The target is the bifunctional adenosylcobalamin biosynthesis protein from Shewanella.

Target sequence: MISLFIGGARSGKSGLAEAFITAQAQGEPIIYVATAEAAPSMQQRIALHQQRRPKEWAVIEEPYALVDVLLDNSDVNQWIIIDCLTLWLTNHLIAASDLKQQIARLIYGLQRTNANIVLVSTETGLGLIPDDEMSQQFVIASGELHQAVATCADNVIFCQANLANVLKGRDYFELTSNAAQAQLTLEALC

Starting binder: MTDFEKFREFLKTNEKARKKWEEFYDYSSGRGDASDEQLLGLFFLHMRDGVFEDAQDIDLSFLN

Predicted complex (target, then binder):
């Protein structure tokens, strides 16, 4: 199952995606994929995610080769959250990669993996596009990336004000409510 | 002043924003053919759009 979470600043997109994968995985293994380049802030970000979740998530740092992560972890019971596609695309833009080719490789990996995938991305197409060339290239490529992922995704969720607006697929509330309630009940009995 | 010019002045006075820029620049410079100005423009776009979750507590309300 492939699910895409898109939102702007302070939309709740990461928290909503984390709640979704926790509820859907039901104790199956979760890999958190960090796409930012290795930097001190990455360790802080990993620590914040560990504080939020009831289970230890495995962490992979992969700024470029997301296809390798998808194919190397291709188990039907495996869950993978990629946070985020925006920084992944940024890494390739800065490295002067062929962005169309990189998007096509990612789509190939998403279609080939047997794992369950949650993708987090930032909406950049609702604001004014700055007039510098690199910002324009990024916004165009980000829009193309979102369209390509949405075409192969089962669920597309637009996050706003910490609310899940389902653009494609099943109701977010239906996908999270029973598993979230079961988890709260278990914690209360312990 | 343009929003980008305001942002440049903001980096001179806000240590947390400047440290985030230095991290972004450190892993970005020399990887391709982007100029420092292009990298700063991309950084501004990402700060405005909230791409960096570890920097969302930086007050950008001086922008339009």

All structures and binding outcomes here are computed; none has been measured.

## Variant 1

What does Ala34Leu + Gly41Arg + Asp49Ala do to the starting binder?

Prediction: Affinity is higher, and this becomes the working design. In helix 3, Arg41 forms salt bridges with target Asp131 and Asp132, which glycine cannot do. Loop residue 34 shifts from target Met134 to Ile94, while Ala49 gives up a backbone hydrogen bond to target Ala9. The charge pairing plausibly helps, though no substitution is tested alone.

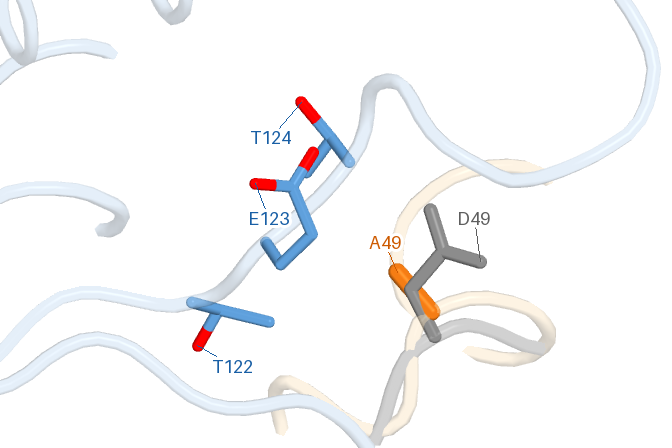
Asp49Ala beside target Thr122, Glu123 and Thr124, with the old side chain gray, the new one orange and the target blue. Only one of the repeated predictions is pictured each time, with dashes for its possible hydrogen bonds; some don't hold up in repeat predictions, and the text doesn't count them.

## Variant 2

How does Lys20Gln + Tyr27Phe + Ser28Gln, all in helix 2, compare?

Prediction: The model finds binding less likely. Gln20 loses lysine's hydrogen bond to target Ser41. Phe27, lacking a hydroxyl, drops the bond to target Asn91; Gln28 picks one up there, apparently without making up the losses.

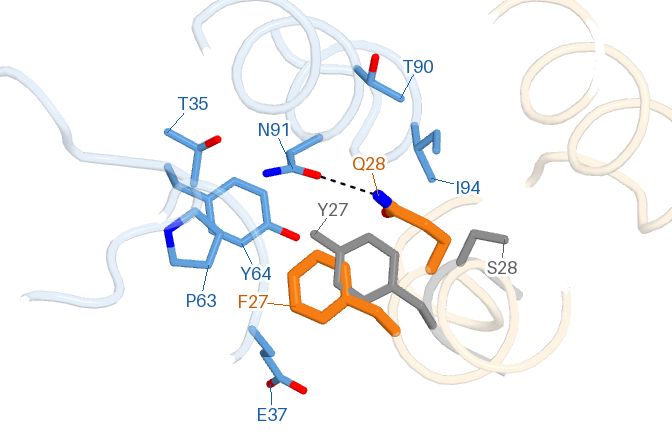
Tyr27Phe and Ser28Gln near target Glu37, Asn91 and Ile94.

## Variant 3

What follows from Asp33Leu + Ala49Val + Phe52Met?

Prediction: Affinity is much lower. Val49 presses against target Thr122 and Thr124, which alanine only grazes, and its branched side chain may fit poorly there. Loop positions 33 and 52 make little contact before or after.

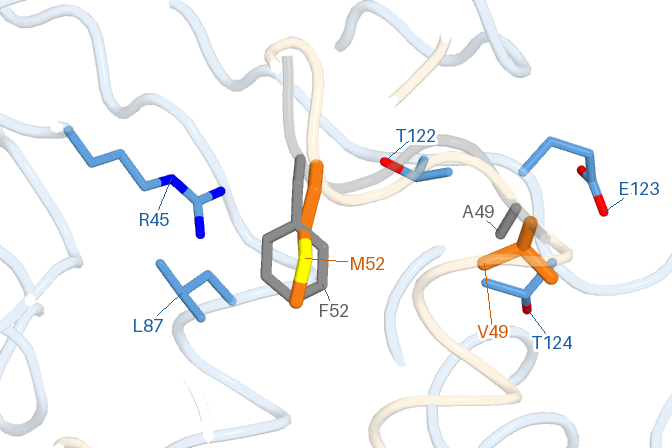
Ala49Val and Phe52Met near target Arg45, Leu87, Thr122 and Thr124.

## Variant 4

Where does Tyr27Phe + Gln38His + Ala49Ser lead?

Prediction: This variant is less likely to bind, by the model. His38 in helix 3 settles against target Met134, and Ser49 regains the backbone bond to target Ala9. Phe27 again cannot hydrogen-bond to target Asn91, a possible cost.

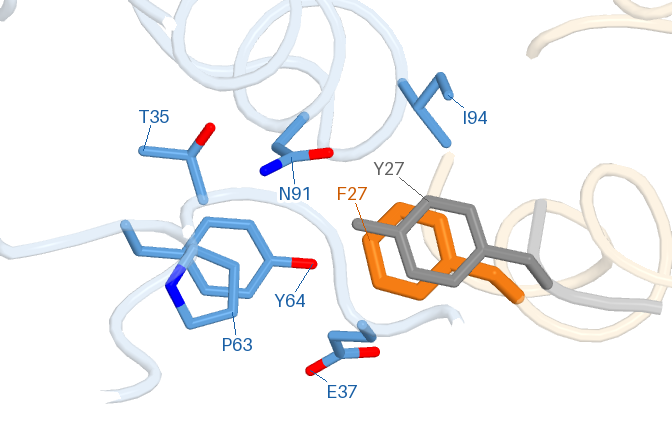
Tyr27Phe near target Glu37, Pro63 and Asn91.

## Variant 5

And Leu34Phe + Ala49His + Glu53Asp?

Prediction: Computed affinity falls sharply. The shorter Asp53, in the loop after helix 3, loses glutamate's links to target Ser14 and Arg45 and lies near the like-charged target Asp83. Phe34 and His49 add contacts, but Arg41 loses its salt bridge to target Asp132. Bulk at 49 and charge repulsion may both contribute.

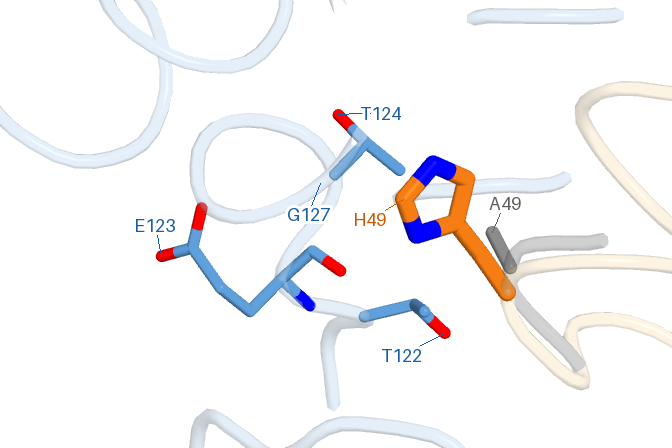
Ala49His beside target Thr122, Glu123 and Thr124.

## Variant 6

What happens with Arg31Lys + Gly32Ser + Gln56Pro?

Prediction: Binding becomes far less likely in the model. Lys31, ending helix 2, keeps the salt bridge to target Glu37 but lacks arginine's contacts with target Tyr64 and Ile94. In the loops, Ser32 still hydrogen-bonds to target Ile94, while Pro56 lets go of target Arg10. Charge alone may not replace arginine's broad guanidinium group.

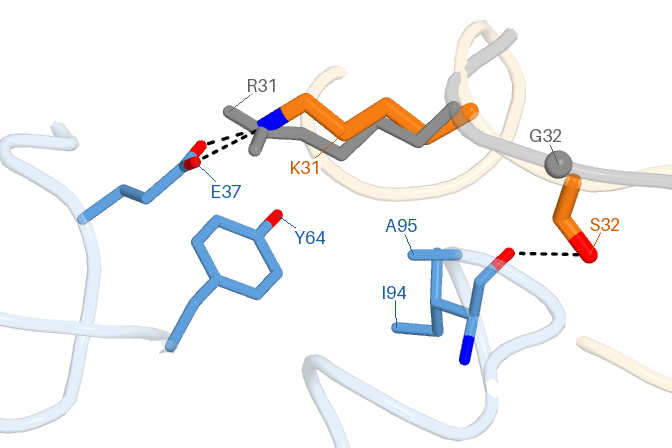
Arg31Lys and Gly32Ser near target Glu37, Tyr64 and Ile94.

## Variant 7

How do the loops respond to Gly32Leu + Val51Asn + Glu53Trp?

Prediction: Affinity is far lower, and the binder's placement is too uncertain to read new contacts. Val51 normally nestles against target Thr86, Leu87 and Thr122, a patch that polar asparagine may suit poorly. Leucine and tryptophan also add considerable bulk.

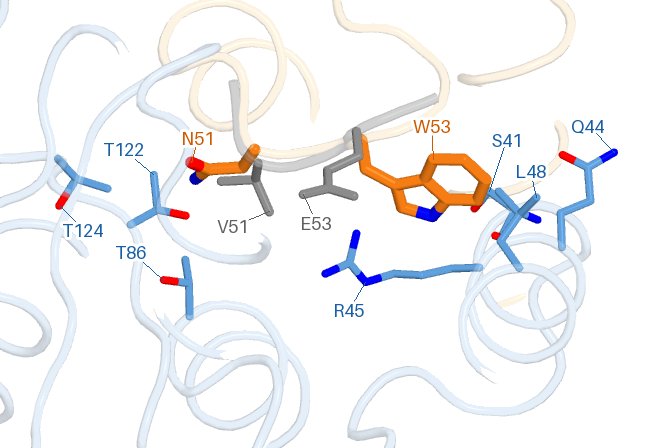
Glu53Trp and Val51Asn, laid onto the earlier design's pose, near target Arg45, Thr86 and Thr122.

## Variant 8

What about Asp3Gly + Tyr27Leu + Ser28Glu?

Prediction: The modelled chance of binding drops steeply. Leu27 loses the hydrogen bond to target Asn91 and most of its contact with target Glu37. Glu28 puts a charge against hydrophobic target Ile94, which may be costly. Position 3 hardly meets the target, though glycine could loosen helix 1.

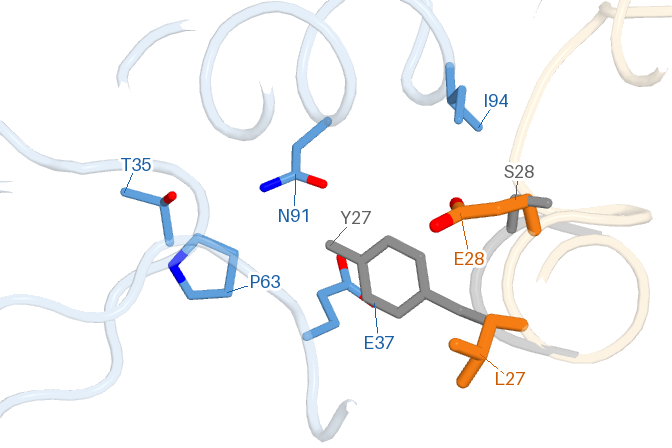
Tyr27Leu and Ser28Glu near target Glu37, Asn91 and Ile94.

## Variant 9

What comes of Arg31His + Leu42Met + Val51Tyr?

Prediction: This binder is much less likely to bind, and the model finds no reliable placement. Three contact points change together: Arg31 at target Glu37, Val51 at target Leu87, and Leu42 in helix 3 against target Leu93, Ile94 and Met134. Histidine is short and mostly uncharged, and tyrosine may not fit valine's space.

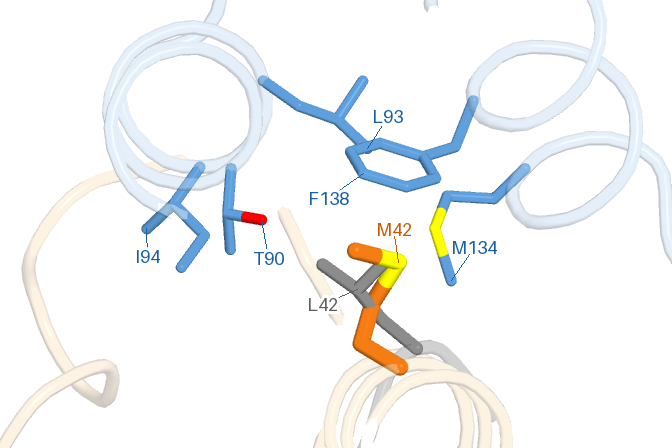
Leu42Met among target Leu93, Ile94, Met134 and Phe138.

## Variant 10

How does Leu45Phe + Arg48Met + Asp54Tyr fare?

Prediction: Affinity is much lower. In helix 3, Phe45 trades target Ser135 for Pro130, and Met48 leans on target Leu128; loop residue Tyr54 reaches target Ser41. Yet Arg41 loses both salt bridges, so the added packing may come at the expense of charge pairing.

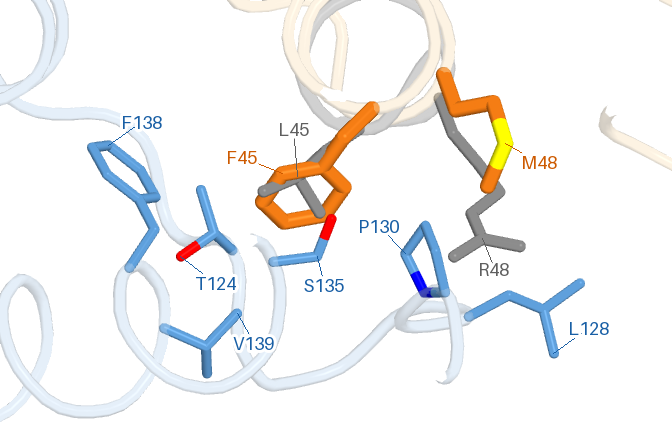
Leu45Phe and Arg48Met near target Leu128, Pro130 and Phe138.

## Variant 11

What if helix 3 carries Gln38Asn + Leu45Met + His46Tyr?

Prediction: Computed affinity drops greatly, with no dependable binding arrangement. Gln38 is peripheral, but Leu45 rests on target Ser135, Phe138 and Val139, and His46 hydrogen-bonds to target Thr90 while touching Phe138. Flexible methionine and larger tyrosine may spoil that fit.

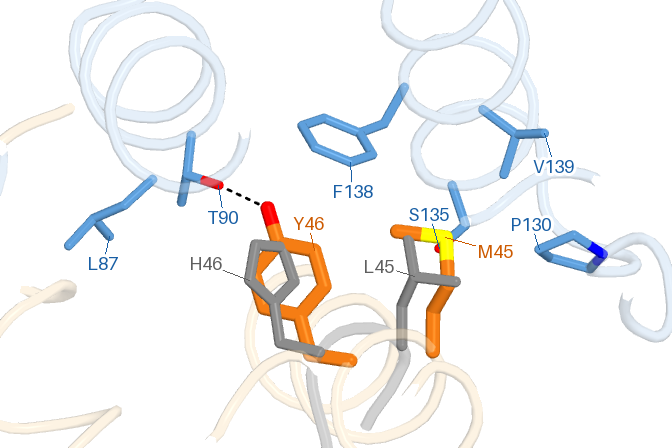
Leu45Met and His46Tyr near target Thr90, Phe138 and Val139.

## Variant 12

And with Arg41Ile + Leu42Gly + Glu53Lys?

Prediction: The model rates binding far less likely and cannot place the binder with confidence. Isoleucine cannot pair with the target's aspartates, glycine removes a hydrophobic side chain, and lysine reverses the charge facing target Arg45. Any of these could matter.

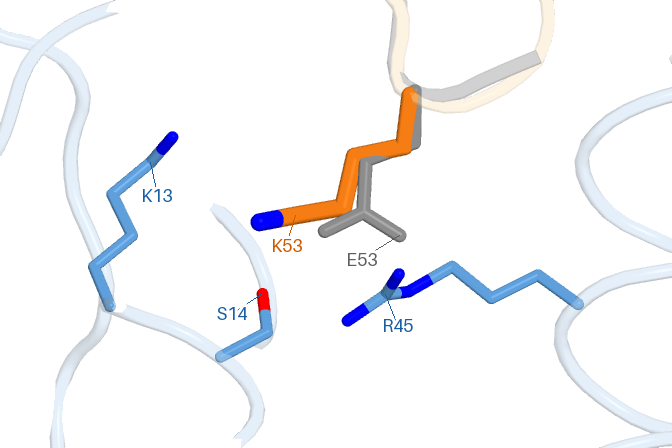
Glu53Lys, laid onto the earlier design's pose, near target Lys13, Ser14 and Arg45.

## Variant 13

What is the effect of Tyr27Arg + Asp33Met + Leu34Val?

Prediction: Affinity is lower. Arg27 keeps a hydrogen bond to target Asn91 but moves from target Glu37 to Ala36. Met33 stays peripheral, and Val34 touches target Ile94 and Met134. Tyrosine's ring may therefore matter alongside its hydroxyl.

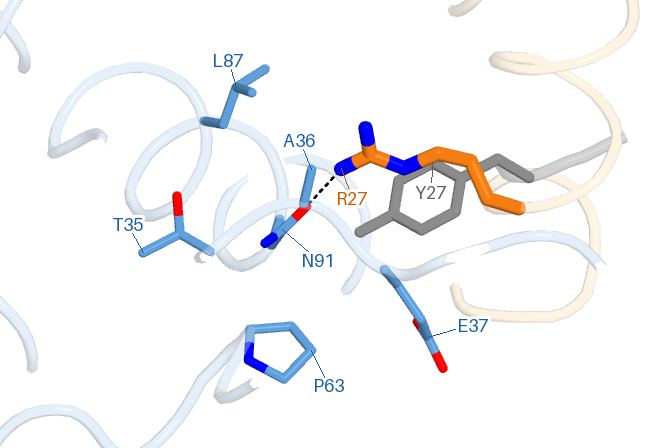
Tyr27Arg near target Ala36, Glu37 and Asn91.

## Variant 14

How does Leu39Gln + Ala49Ser + Glu53Val compare?

Prediction: Affinity is essentially unchanged, and the working design stays. Position 39 in helix 3 has little contact to lose, and Ser49 sits much like alanine. Val53 gives up the bonds to target Ser14 and Arg45, so these appear dispensable. So do the bonds from Lys20 and Glu23 to target Ser41, which also vanish.

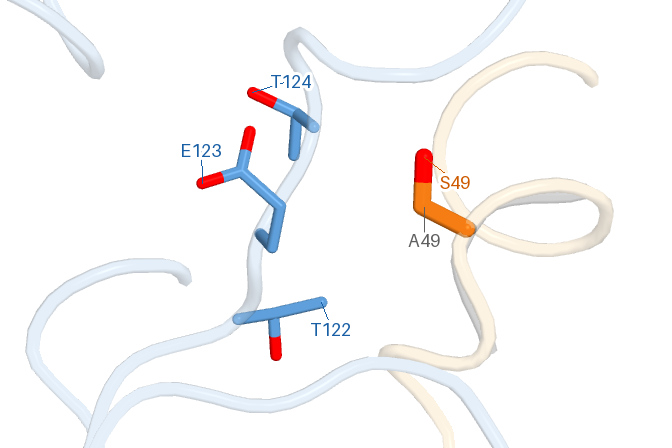
Ala49Ser beside target Thr122, Glu123 and Thr124.

## Variant 15

What do three aromatic rings, Arg31Phe + Leu45Phe + Glu53Tyr, bring?

Prediction: By the model, binding is much less likely. Phe45 touches more of the target, and Tyr53 hydrogen-bonds to target Ser14 and Asp83. However, salt bridges disappear from position 31 to target Glu37, from 53 to target Arg45, and from Arg41 to target Asp132. The new contacts apparently fail to compensate.

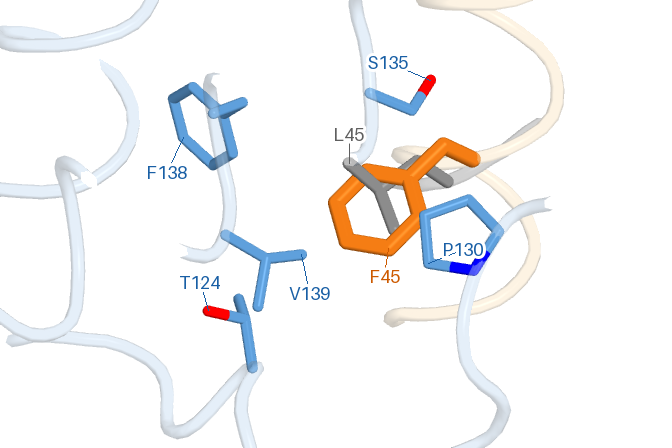
Leu45Phe among target Pro130, Ser135, Phe138 and Val139.

## Variant 16

What does Ser28Ala + Ser29Lys + Gly30Ala do near the end of helix 2?

Prediction: Affinity is higher, making this the working design. Ala28 rests on target Ile94 as serine does, and positions 29 and 30 stay off the target. Leu34 adds target Met134, while Arg31, Gly32 and Leu42 lose contacts with target Ile94. The contacts do not explain the gain; alanine and lysine favor helices more than serine and glycine do, so a steadier helix might.

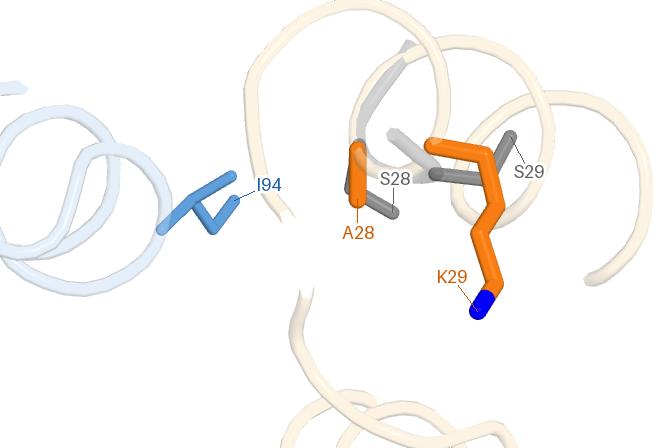
Ser28Ala and Ser29Lys near target Ile94.

## What the target wants

The best design overall is variant 16, which also carries the substitutions of variant 1. Its modelled interface is confident, and its predicted affinity is far higher than the starting binder's.

Final binder: MTDFEKFREFLKTNEKARKKWEEFYDYAKARGDLSDEQLLRLFFLHMRAGVFEDAQDIDLSFLN

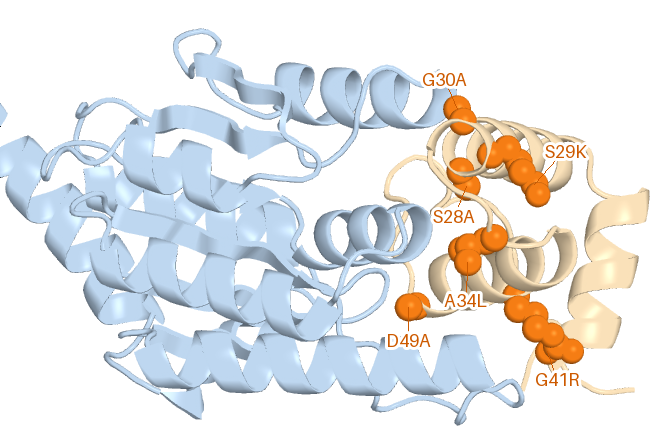
The final complex, with the target pale blue, the binder pale orange and side chains that differ from the start as orange spheres.

Because substitutions always come in threes, lessons about single positions are inferences. The predictions favor moderately sized hydrophobic side chains: Leu34 against target Ile94 and Met134, Leu42 against target Leu93 and Met134, Leu45 against target Phe138 and Val139, and Val51 against target Thr86, Leu87 and Thr122. Around these, they favor arginines at 31 and 41, paired with target Glu37 and with target Asp131 and Asp132. Tyr27 and His46 each combine a ring with a hydrogen bond, to target Asn91 and Thr90 respectively.

The predictions also favor alanine at 28, helix-forming residues at 29 and 30, and a small side chain, alanine or perhaps serine, at 49. Position 53 appears to accept glutamate or valine, while variants with aspartate, lysine or an aromatic ring there fare much worse. In the model, the things to avoid are extra bulk at 45, 49 and 51, replacing Tyr27, and trading either arginine's salt bridges for more packing.